The target is a MaoC-like domain-containing protein from Gammaproteobacteria, and the sequence used here may cover just one of its domains. Its site consists of several β-strands and an adjoining loop.

Target sequence: MSEQLCGQSDWFTISQEQINQFADVTKDHQYLHVDPERASKTPLGGTIAHGFLYLSLLPHLMLEALLEKIGQVTILNYGVNRLRFITPVRADSSIRLNWAVLSDQKKGEGRLLTIEVIIETQKGGKPAMMAEWLLYIVDE

The binder was a nanobody (VHH), starting from this sequence: QLQLVESGGGLVQAGGSMRLSCAASGSISNYEMGWHRQAPGKQRELVAAIVGFYITYDDSVKGRFTISRDNTKNTVYLQMNSLKVEDTAVYYCARYDYFDDGRYYWGQGTQVTVSS

In silico complex, binder last:
Amino acid sequence: MSEQLCGQSDWFTISQEQINQFADVTKDHQYLHVDPERASKTPLGGTIAHGFLYLSLLPHLMLEALLEKIGQVTILNYGVNRLRFITPVRADSSIRLNWAVLSDQKKGEGRLLTIEVIIETQKGGKPAMMAEWLLYIVDE
Amino acid sequence: QLQLVESGGGLVQAGGSMRLSCAASGSISNYEMGWHRQAPGKQRELVAAIVGFYITYDDSVKGRFTISRDNTKNTVYLQMNSLKVEDTAVYYCARYDYFDDGRYYWGQGTQVTVSS
């Protein structure tokens, strides 16, 4: 079926301010995230976003588009089968999500979606993140 | 053991087109599939890669080469248009697993020769 559900988000810029707020919420103030002067002296050349920050952006980057395609159903974040952070994302740079539903199976009274997610940067090359994201659909 | 078999190489005039194929003996779903090339006296370099819907090209081939795949046939393709003499190289199919510490599986290679 040509009917594999998939999509690509708009570009989203992760600002230093957003990184600092995520650091405050998660209590992760490692200097690579929050200290531009010190980070600029590393091979990274500047601060980078937390991997978990752009993992946490998945609902923002994907759910509106997904719900437009499958209907306004209740979705629960069920988990992640596997996840790899691959290349760092520099502060004040942009990411874009590429997503595809790999499977849609009955589970209990609802359905389980397995979704391939890949985050790219405008720089190109290897992606910033690859994962299999699990969403449980409560209502059909 | 996974086997990758390239085909479609040969001699072509500059400005011409050629399509390479790589048949895999196992699944290519959920892996990065790619084409690399090695010219005489040079290091092997990435030409194009595809993982999910994410596609990467080397700058020297953008707009001229197109990578694609058919997961039902476990086959990946490289369509090469507007070929230049500097595209002459052995082209290798590769499979890469981001979850397996950078292990590459390589094909045997296929020669592409672009004559002026």

Numbering runs sequentially along each chain, not by an antibody scheme. The target's strands present hydrophobic residues such as Ile86, Ile118 and Met130 among charged ones such as Arg82, Arg84, Glu120 and Glu132, while the loop runs from Gly124 to Pro127. All structures and effects on binding were computed from predictions of the complex, not measured. Each step made one mutation in the running best and was ranked against it.

## Step 1: N30K

N30K, in the binder's CDR1, strengthened the modelled interaction and was carried forward. Asn30 had only grazed the target's Arg82, Leu102, Glu116, Met130 and Glu132. The longer, positively charged lysine formed a salt bridge with Glu132. It also came close to the like charge of Arg82, but the attraction apparently outweighed that repulsion.

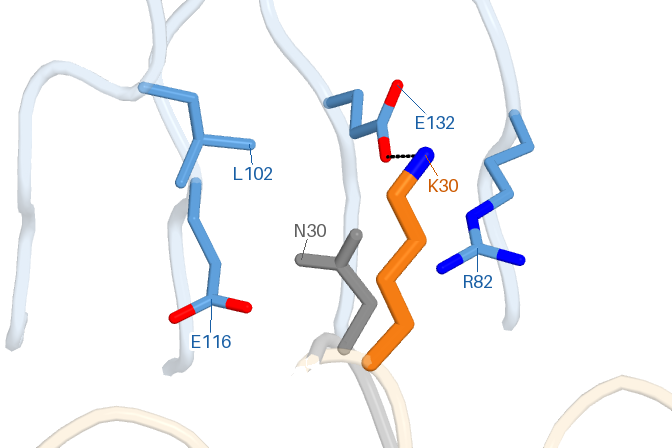
N30K, with the old side chain in gray, the new one in orange, and target residues Arg82, Leu102, Glu116 and Glu132 in blue. These views use one predicted model apiece and draw its polar contacts as dashes; the text counts only contacts that most of the models share.

## Step 2: V51Y

V51Y, in CDR2, left the modelled interaction about the same, so valine stayed. Like Val51, the tyrosine rested on the target's Ile118 and Met130, and it added contact with Glu116 and a hydrogen bond to Arg82. Nearby, the binder's Phe53 shifted its contacts, and Tyr54 lost its packing and hydrogen bond with the target's Gly125. Gains and losses may have cancelled.

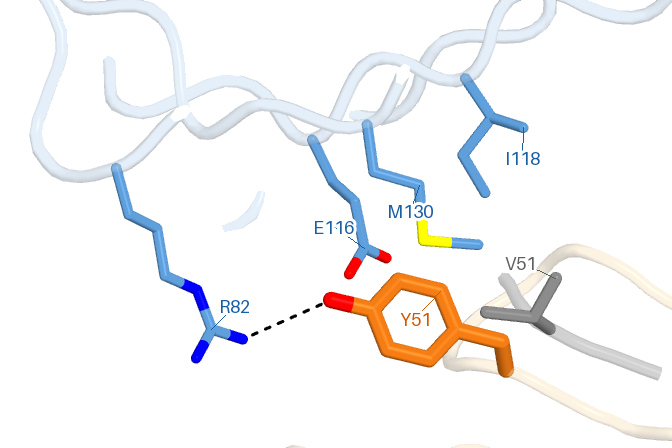
V51Y beside the target's Arg82, Glu116, Ile118 and Met130.

## Step 3: Y98D

With Y98D, in CDR3, the modelled interaction became much weaker. Tyr98 had lain against the target's Ile86, Lys126 and Pro127 while its backbone hydrogen-bonded to Arg84. The variant could not be placed reliably, so its contacts are unknown. A short, charged aspartate is probably a poor substitute for a broad ring over this largely nonpolar surface.

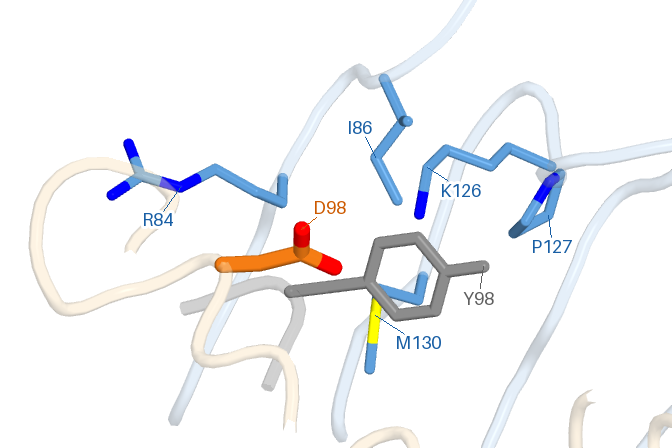
Y98D with target residues Arg84, Ile86, Lys126, Pro127 and Met130.

## Step 4: Y98R

Y98R put the opposite charge at the same position and also weakened the modelled interaction greatly. No trustworthy arrangement of the complex emerged. Arginine has ample length, but it would bring a positive charge toward the target's Lys126 and Arg84 while giving up the aromatic face that had covered Ile86 and Pro127.

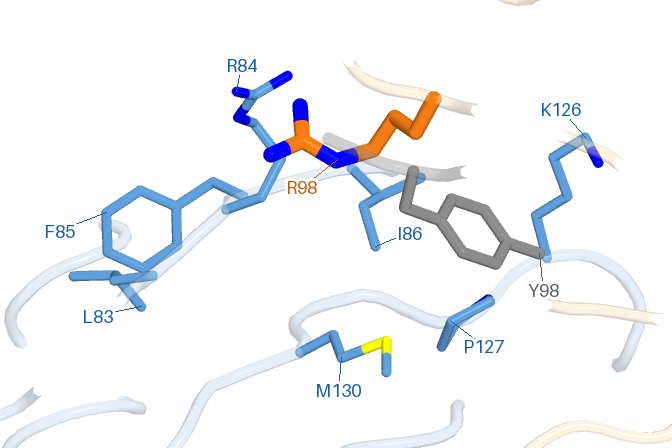
Y98R, laid onto the earlier design's pose, with target residues including Arg84, Ile86, Lys126 and Pro127.

## Step 5: Y54R

The modelled interaction was far weaker after Y54R, in CDR2. Tyr54 had spanned strand and loop, touching the target's Ile118, Glu120, Gly125 and Pro127 and hydrogen-bonding to the Gly125 backbone. Arginine could in principle pair with Glu120, but the prediction gave no dependable binding geometry. A nearby opposite charge seemingly could not make up for the ring's fit.

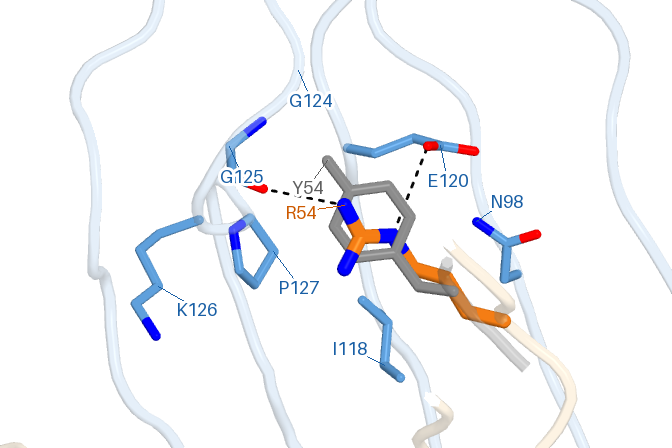
Y54R near the target's Ile118, Glu120, Gly125 and Pro127.

## Step 6: Y98I

Y98I caused a large drop in the strength of the modelled interaction. The binder's position became uncertain, leaving no new contacts to examine. Because isoleucine is nonpolar, unwanted charge could not be the whole explanation at position 98. Taken together, the three replacements suggest that the target's Ile86, Lys126 and Pro127 suited tyrosine's broad, flat shape.

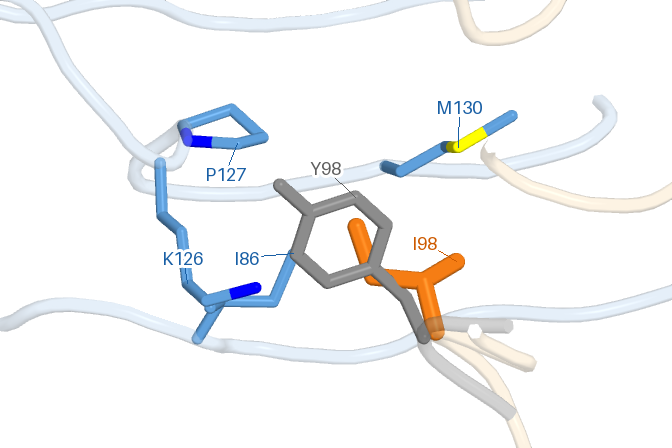
Y98I among target residues Ile86, Lys126, Pro127 and Met130.

## Step 7: Y54H

Y54H weakened the modelled interaction. Histidine stayed against the target's Ile118 and Glu120 and formed a hydrogen bond to Glu120, but it lost tyrosine's contacts with Gly125 and Pro127, including the bond to the backbone. The smaller ring held the strand without the loop, and its new hydrogen bond evidently did not compensate.

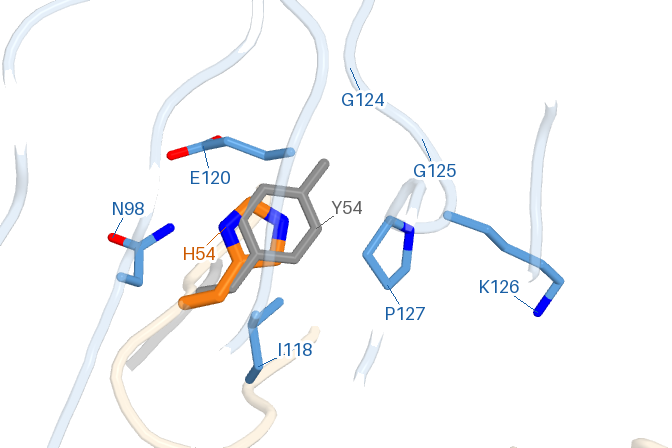
Y54H with the target's Ile118, Glu120 and loop residues Gly124 to Pro127.

## Step 8: F99Q

F99Q, in CDR3, made the modelled interaction much weaker. Phe99 had nestled against the target's Arg82, Leu83, Arg84 and Met130. Such surroundings suit an aromatic ring, which can lie along arginine side chains as well as against methionine. The glutamine variant had no reliable placement, plausibly because a flexible, polar amide could not supply that packing.

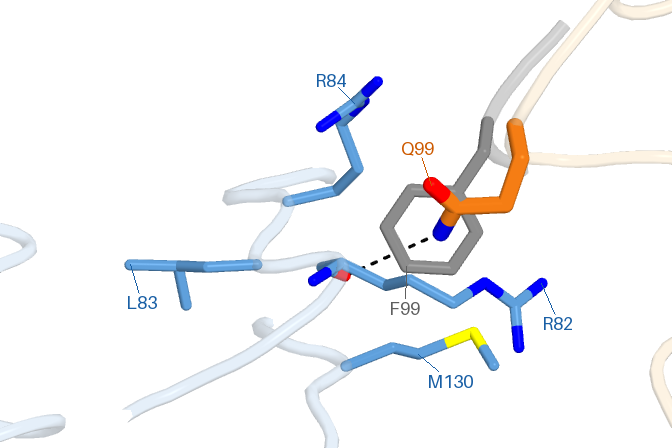
F99Q beside target residues Arg82, Leu83, Arg84 and Met130.

## Step 9: F99E

A far weaker modelled interaction also followed F99E. Glutamate looks like a natural partner for the target's Arg82 and Arg84, yet the complex was too uncertain to show any pairing. Losing the ring's contact with Leu83 and Met130 may have cost more than the charge could return. The running best still carried N30K alone.

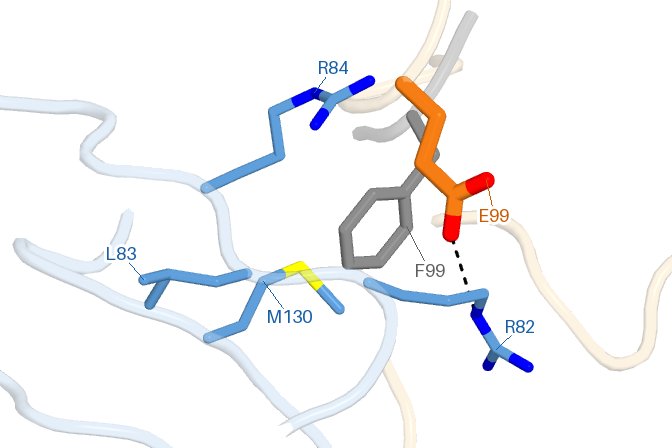
F99E with the target's Arg82, Leu83, Arg84 and Met130.

## Step 10: F53L

The modelled interaction grew stronger with F53L, in CDR2, which joined N30K in the running best. Phe53 had touched the target's Gln4, Cys6 and Ala100, whereas leucine touched only Cys6. A smaller hydrophobic side chain may have sat more comfortably here, but the contacts alone do not explain the gain.

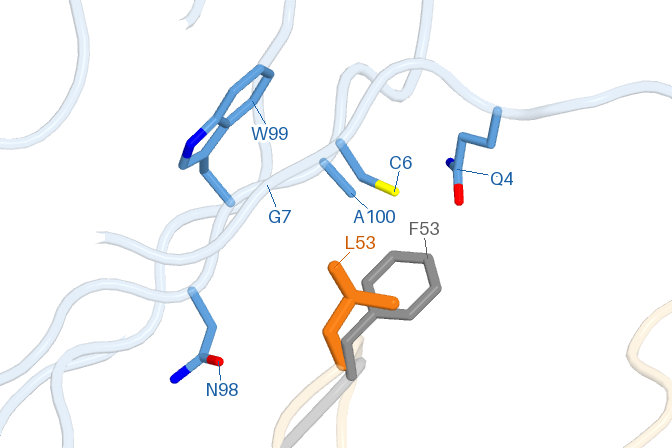
F53L near target residues including Gln4, Cys6 and Ala100.

## Step 11: T56Y

T56Y, also in CDR2, gave a stronger modelled interaction and was kept alongside N30K and F53L. Thr56 had reached only the target's Gly125. Tyrosine retained that contact and extended to Lys126, whose long hydrocarbon stem can support a ring. Covering more of the loop is the likely source of the improvement.

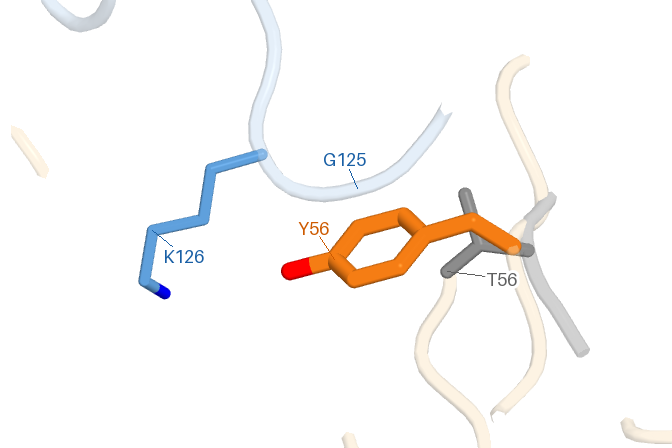
T56Y beside the target's Gly125 and Lys126.

## Step 12: Y54T

Y54T sharply weakened the modelled interaction. Threonine still touched the target's Ile118 and Glu120 and made a hydrogen bond to Asn98, but it no longer reached Gly125 or Pro127. Elsewhere, the binder's Leu53 gained contact with Asn98, while its Tyr98 stopped packing against the target's Lys126 and its Tyr104 lost a hydrogen bond to that lysine. Shortening one side chain appears to have loosened the wider grip on the loop.

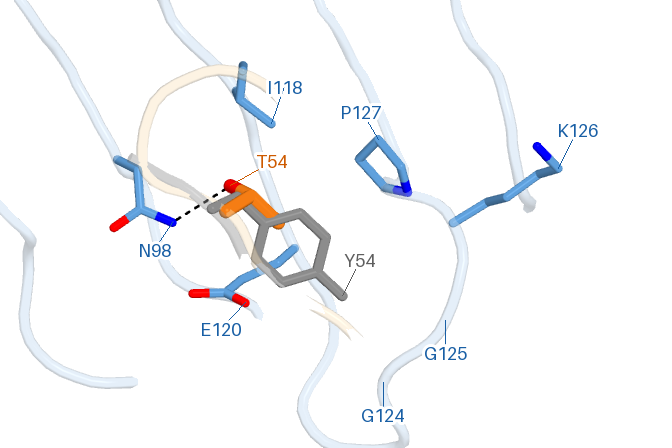
Y54T with target residues including Asn98, Ile118, Glu120 and Lys126.

## Step 13: G52S

The modelled interaction was essentially unchanged by G52S, in CDR2, and glycine was retained. Gly52 had scarcely met the target's Glu116 and Ile118, whereas serine lay against Glu116 and hydrogen-bonded to it. Polar groups must give up bonds with water to pair with each other, which may be why the added bond brought no clear benefit.

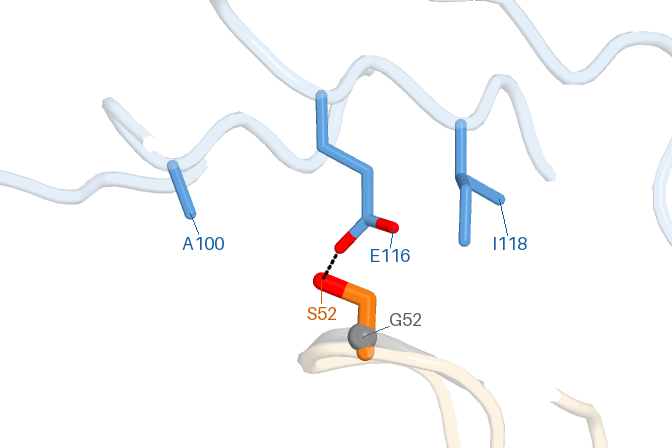
G52S near the target's Ala100, Glu116 and Ile118.

## Step 14: V51Y

Made again with F53L and T56Y present, V51Y weakened the modelled interaction. Tyrosine once more added the target's Glu116 to valine's contacts with Ile118 and Met130, but the hydrogen bond to Arg82 seen in step 2 was absent. Without it, the extra bulk may have been a net cost. A mutation that is neutral in one sequence need not be neutral in another.

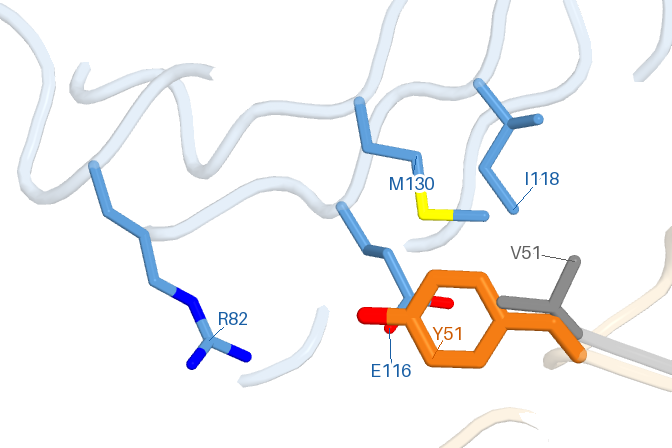
V51Y with target residues Arg82, Glu116, Ile118 and Met130.

## Step 15: F99D

F99D produced a weaker modelled interaction. Aspartate formed salt bridges with the target's Arg82 and Arg84, but gave up phenylalanine's packing against those residues, Leu83 and Met130. The binder's Lys30, Leu53 and Tyr96 also gained contacts, with the target's Arg82, Ala100 and Lys126 respectively. Even together, these additions seem to have been worth less than the ring.

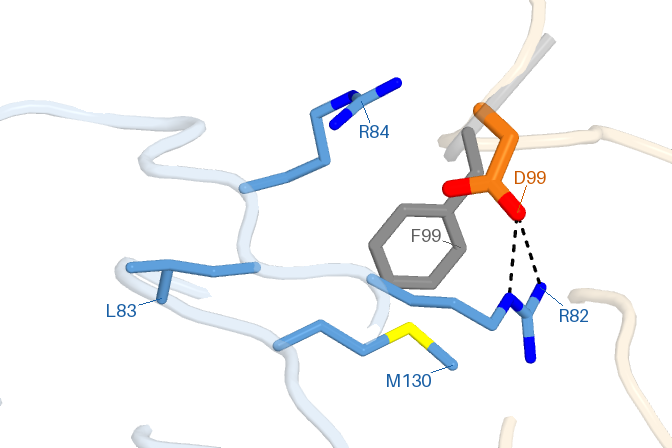
F99D among the target's Arg82, Leu83, Arg84 and Met130.

## Step 16: F99E

When F99E was repeated on the current running best, the modelled interaction weakened, though less severely than in step 9. Glutamate lay along the target's Arg82 and Arg84, with a salt bridge to the former and a backbone hydrogen bond to the latter. The binder's Lys30 gained packing and a backbone hydrogen bond with Arg82, and its Tyr96 met the target's Lys126. As with aspartate, position 99 lost touch with Leu83 and Met130, again pointing to a need for nonpolar packing.

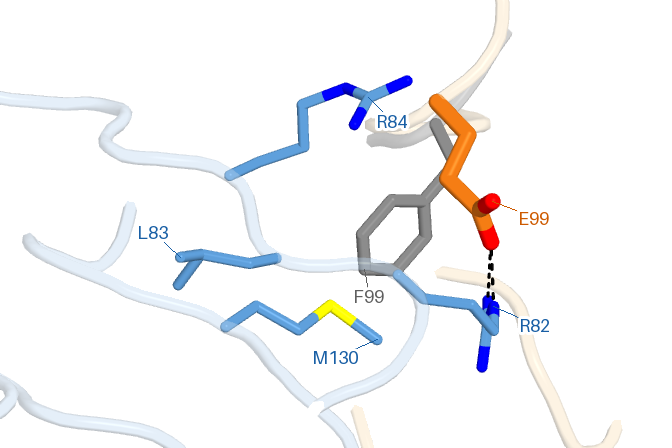
F99E beside target residues Arg82, Leu83, Arg84 and Met130.

## Step 17: Y54H

Y54H, now in the company of F53L and T56Y, again left the modelled interaction weaker. This time histidine kept the hydrogen bond to the target's Gly125 backbone and the contacts with Ile118, Glu120 and Pro127, losing only its packing against Gly125. The binder's Leu53 gained contact with the target's Asn98, but its Tyr104 lost the bond to Lys126. The backbone hydrogen bond was therefore not sufficient, and tyrosine's overall size and fit probably mattered too.

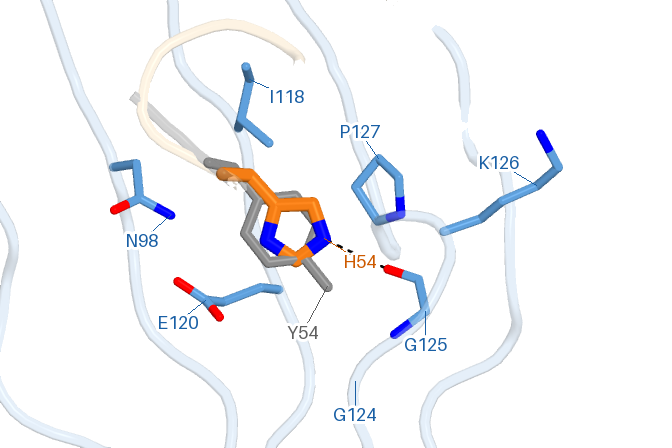
Y54H near target residues including Ile118, Glu120, Gly125 and Pro127.

## Step 18: Y56Q

With Y56Q the modelled interaction lost strength, so tyrosine stayed. Glutamine touched the target's Gly125 but not Lys126, just as threonine had. Both ranked below tyrosine, supporting the inference that the ring helped by reaching the lysine.

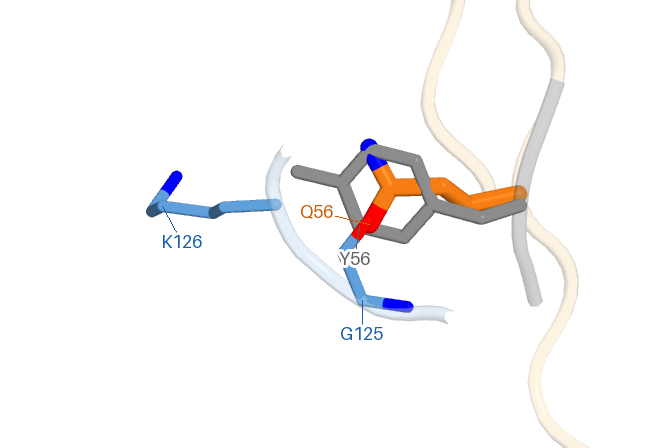
Y56Q with target residues Gly125 and Lys126.

## The resulting design

The best design overall carried N30K, F53L and T56Y. Its modelled interaction was much stronger than that of the starting design, and its interface was predicted with confidence.

Final sequence: QLQLVESGGGLVQAGGSMRLSCAASGSISKYEMGWHRQAPGKQRELVAAIVGLYIYYDDSVKGRFTISRDNTKNTVYLQMNSLKVEDTAVYYCARYDYFDDGRYYWGQGTQVTVSS

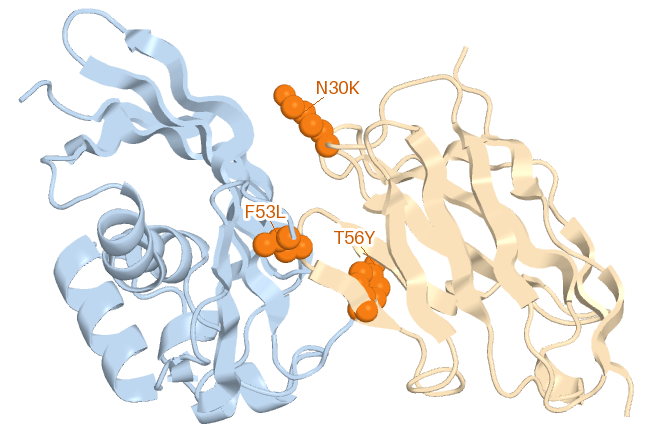
The whole final complex, with the target in pale blue, the binder in pale orange, and the side chains changed by N30K, F53L and T56Y as orange spheres.

The predictions favor a binder built around three aromatic side chains. Tyr54 links the target's Ile118 and Glu120 to the loop at Gly125 and Pro127, Tyr98 covers Ile86, Lys126, Pro127 and Met130, and Phe99 lies against Arg82, Leu83, Arg84 and Met130. Every replacement tried at these positions weakened the modelled interaction, often greatly.

Around that core, the predictions favor lysine at binder position 30 to pair with the target's Glu132, modest hydrophobic side chains at 51 and 53 (valine and leucine), and tyrosine at 56 to reach Lys126. That target lysine also forms a salt bridge with the binder's Glu32 and a hydrogen bond with its Tyr104, although neither position was varied.

The predictions argue against adding bulk at position 51 and against trading the core rings for smaller, polar or charged side chains, even where the target offers a complementary charge. On this surface, new salt bridges and hydrogen bonds did not make up for lost aromatic packing.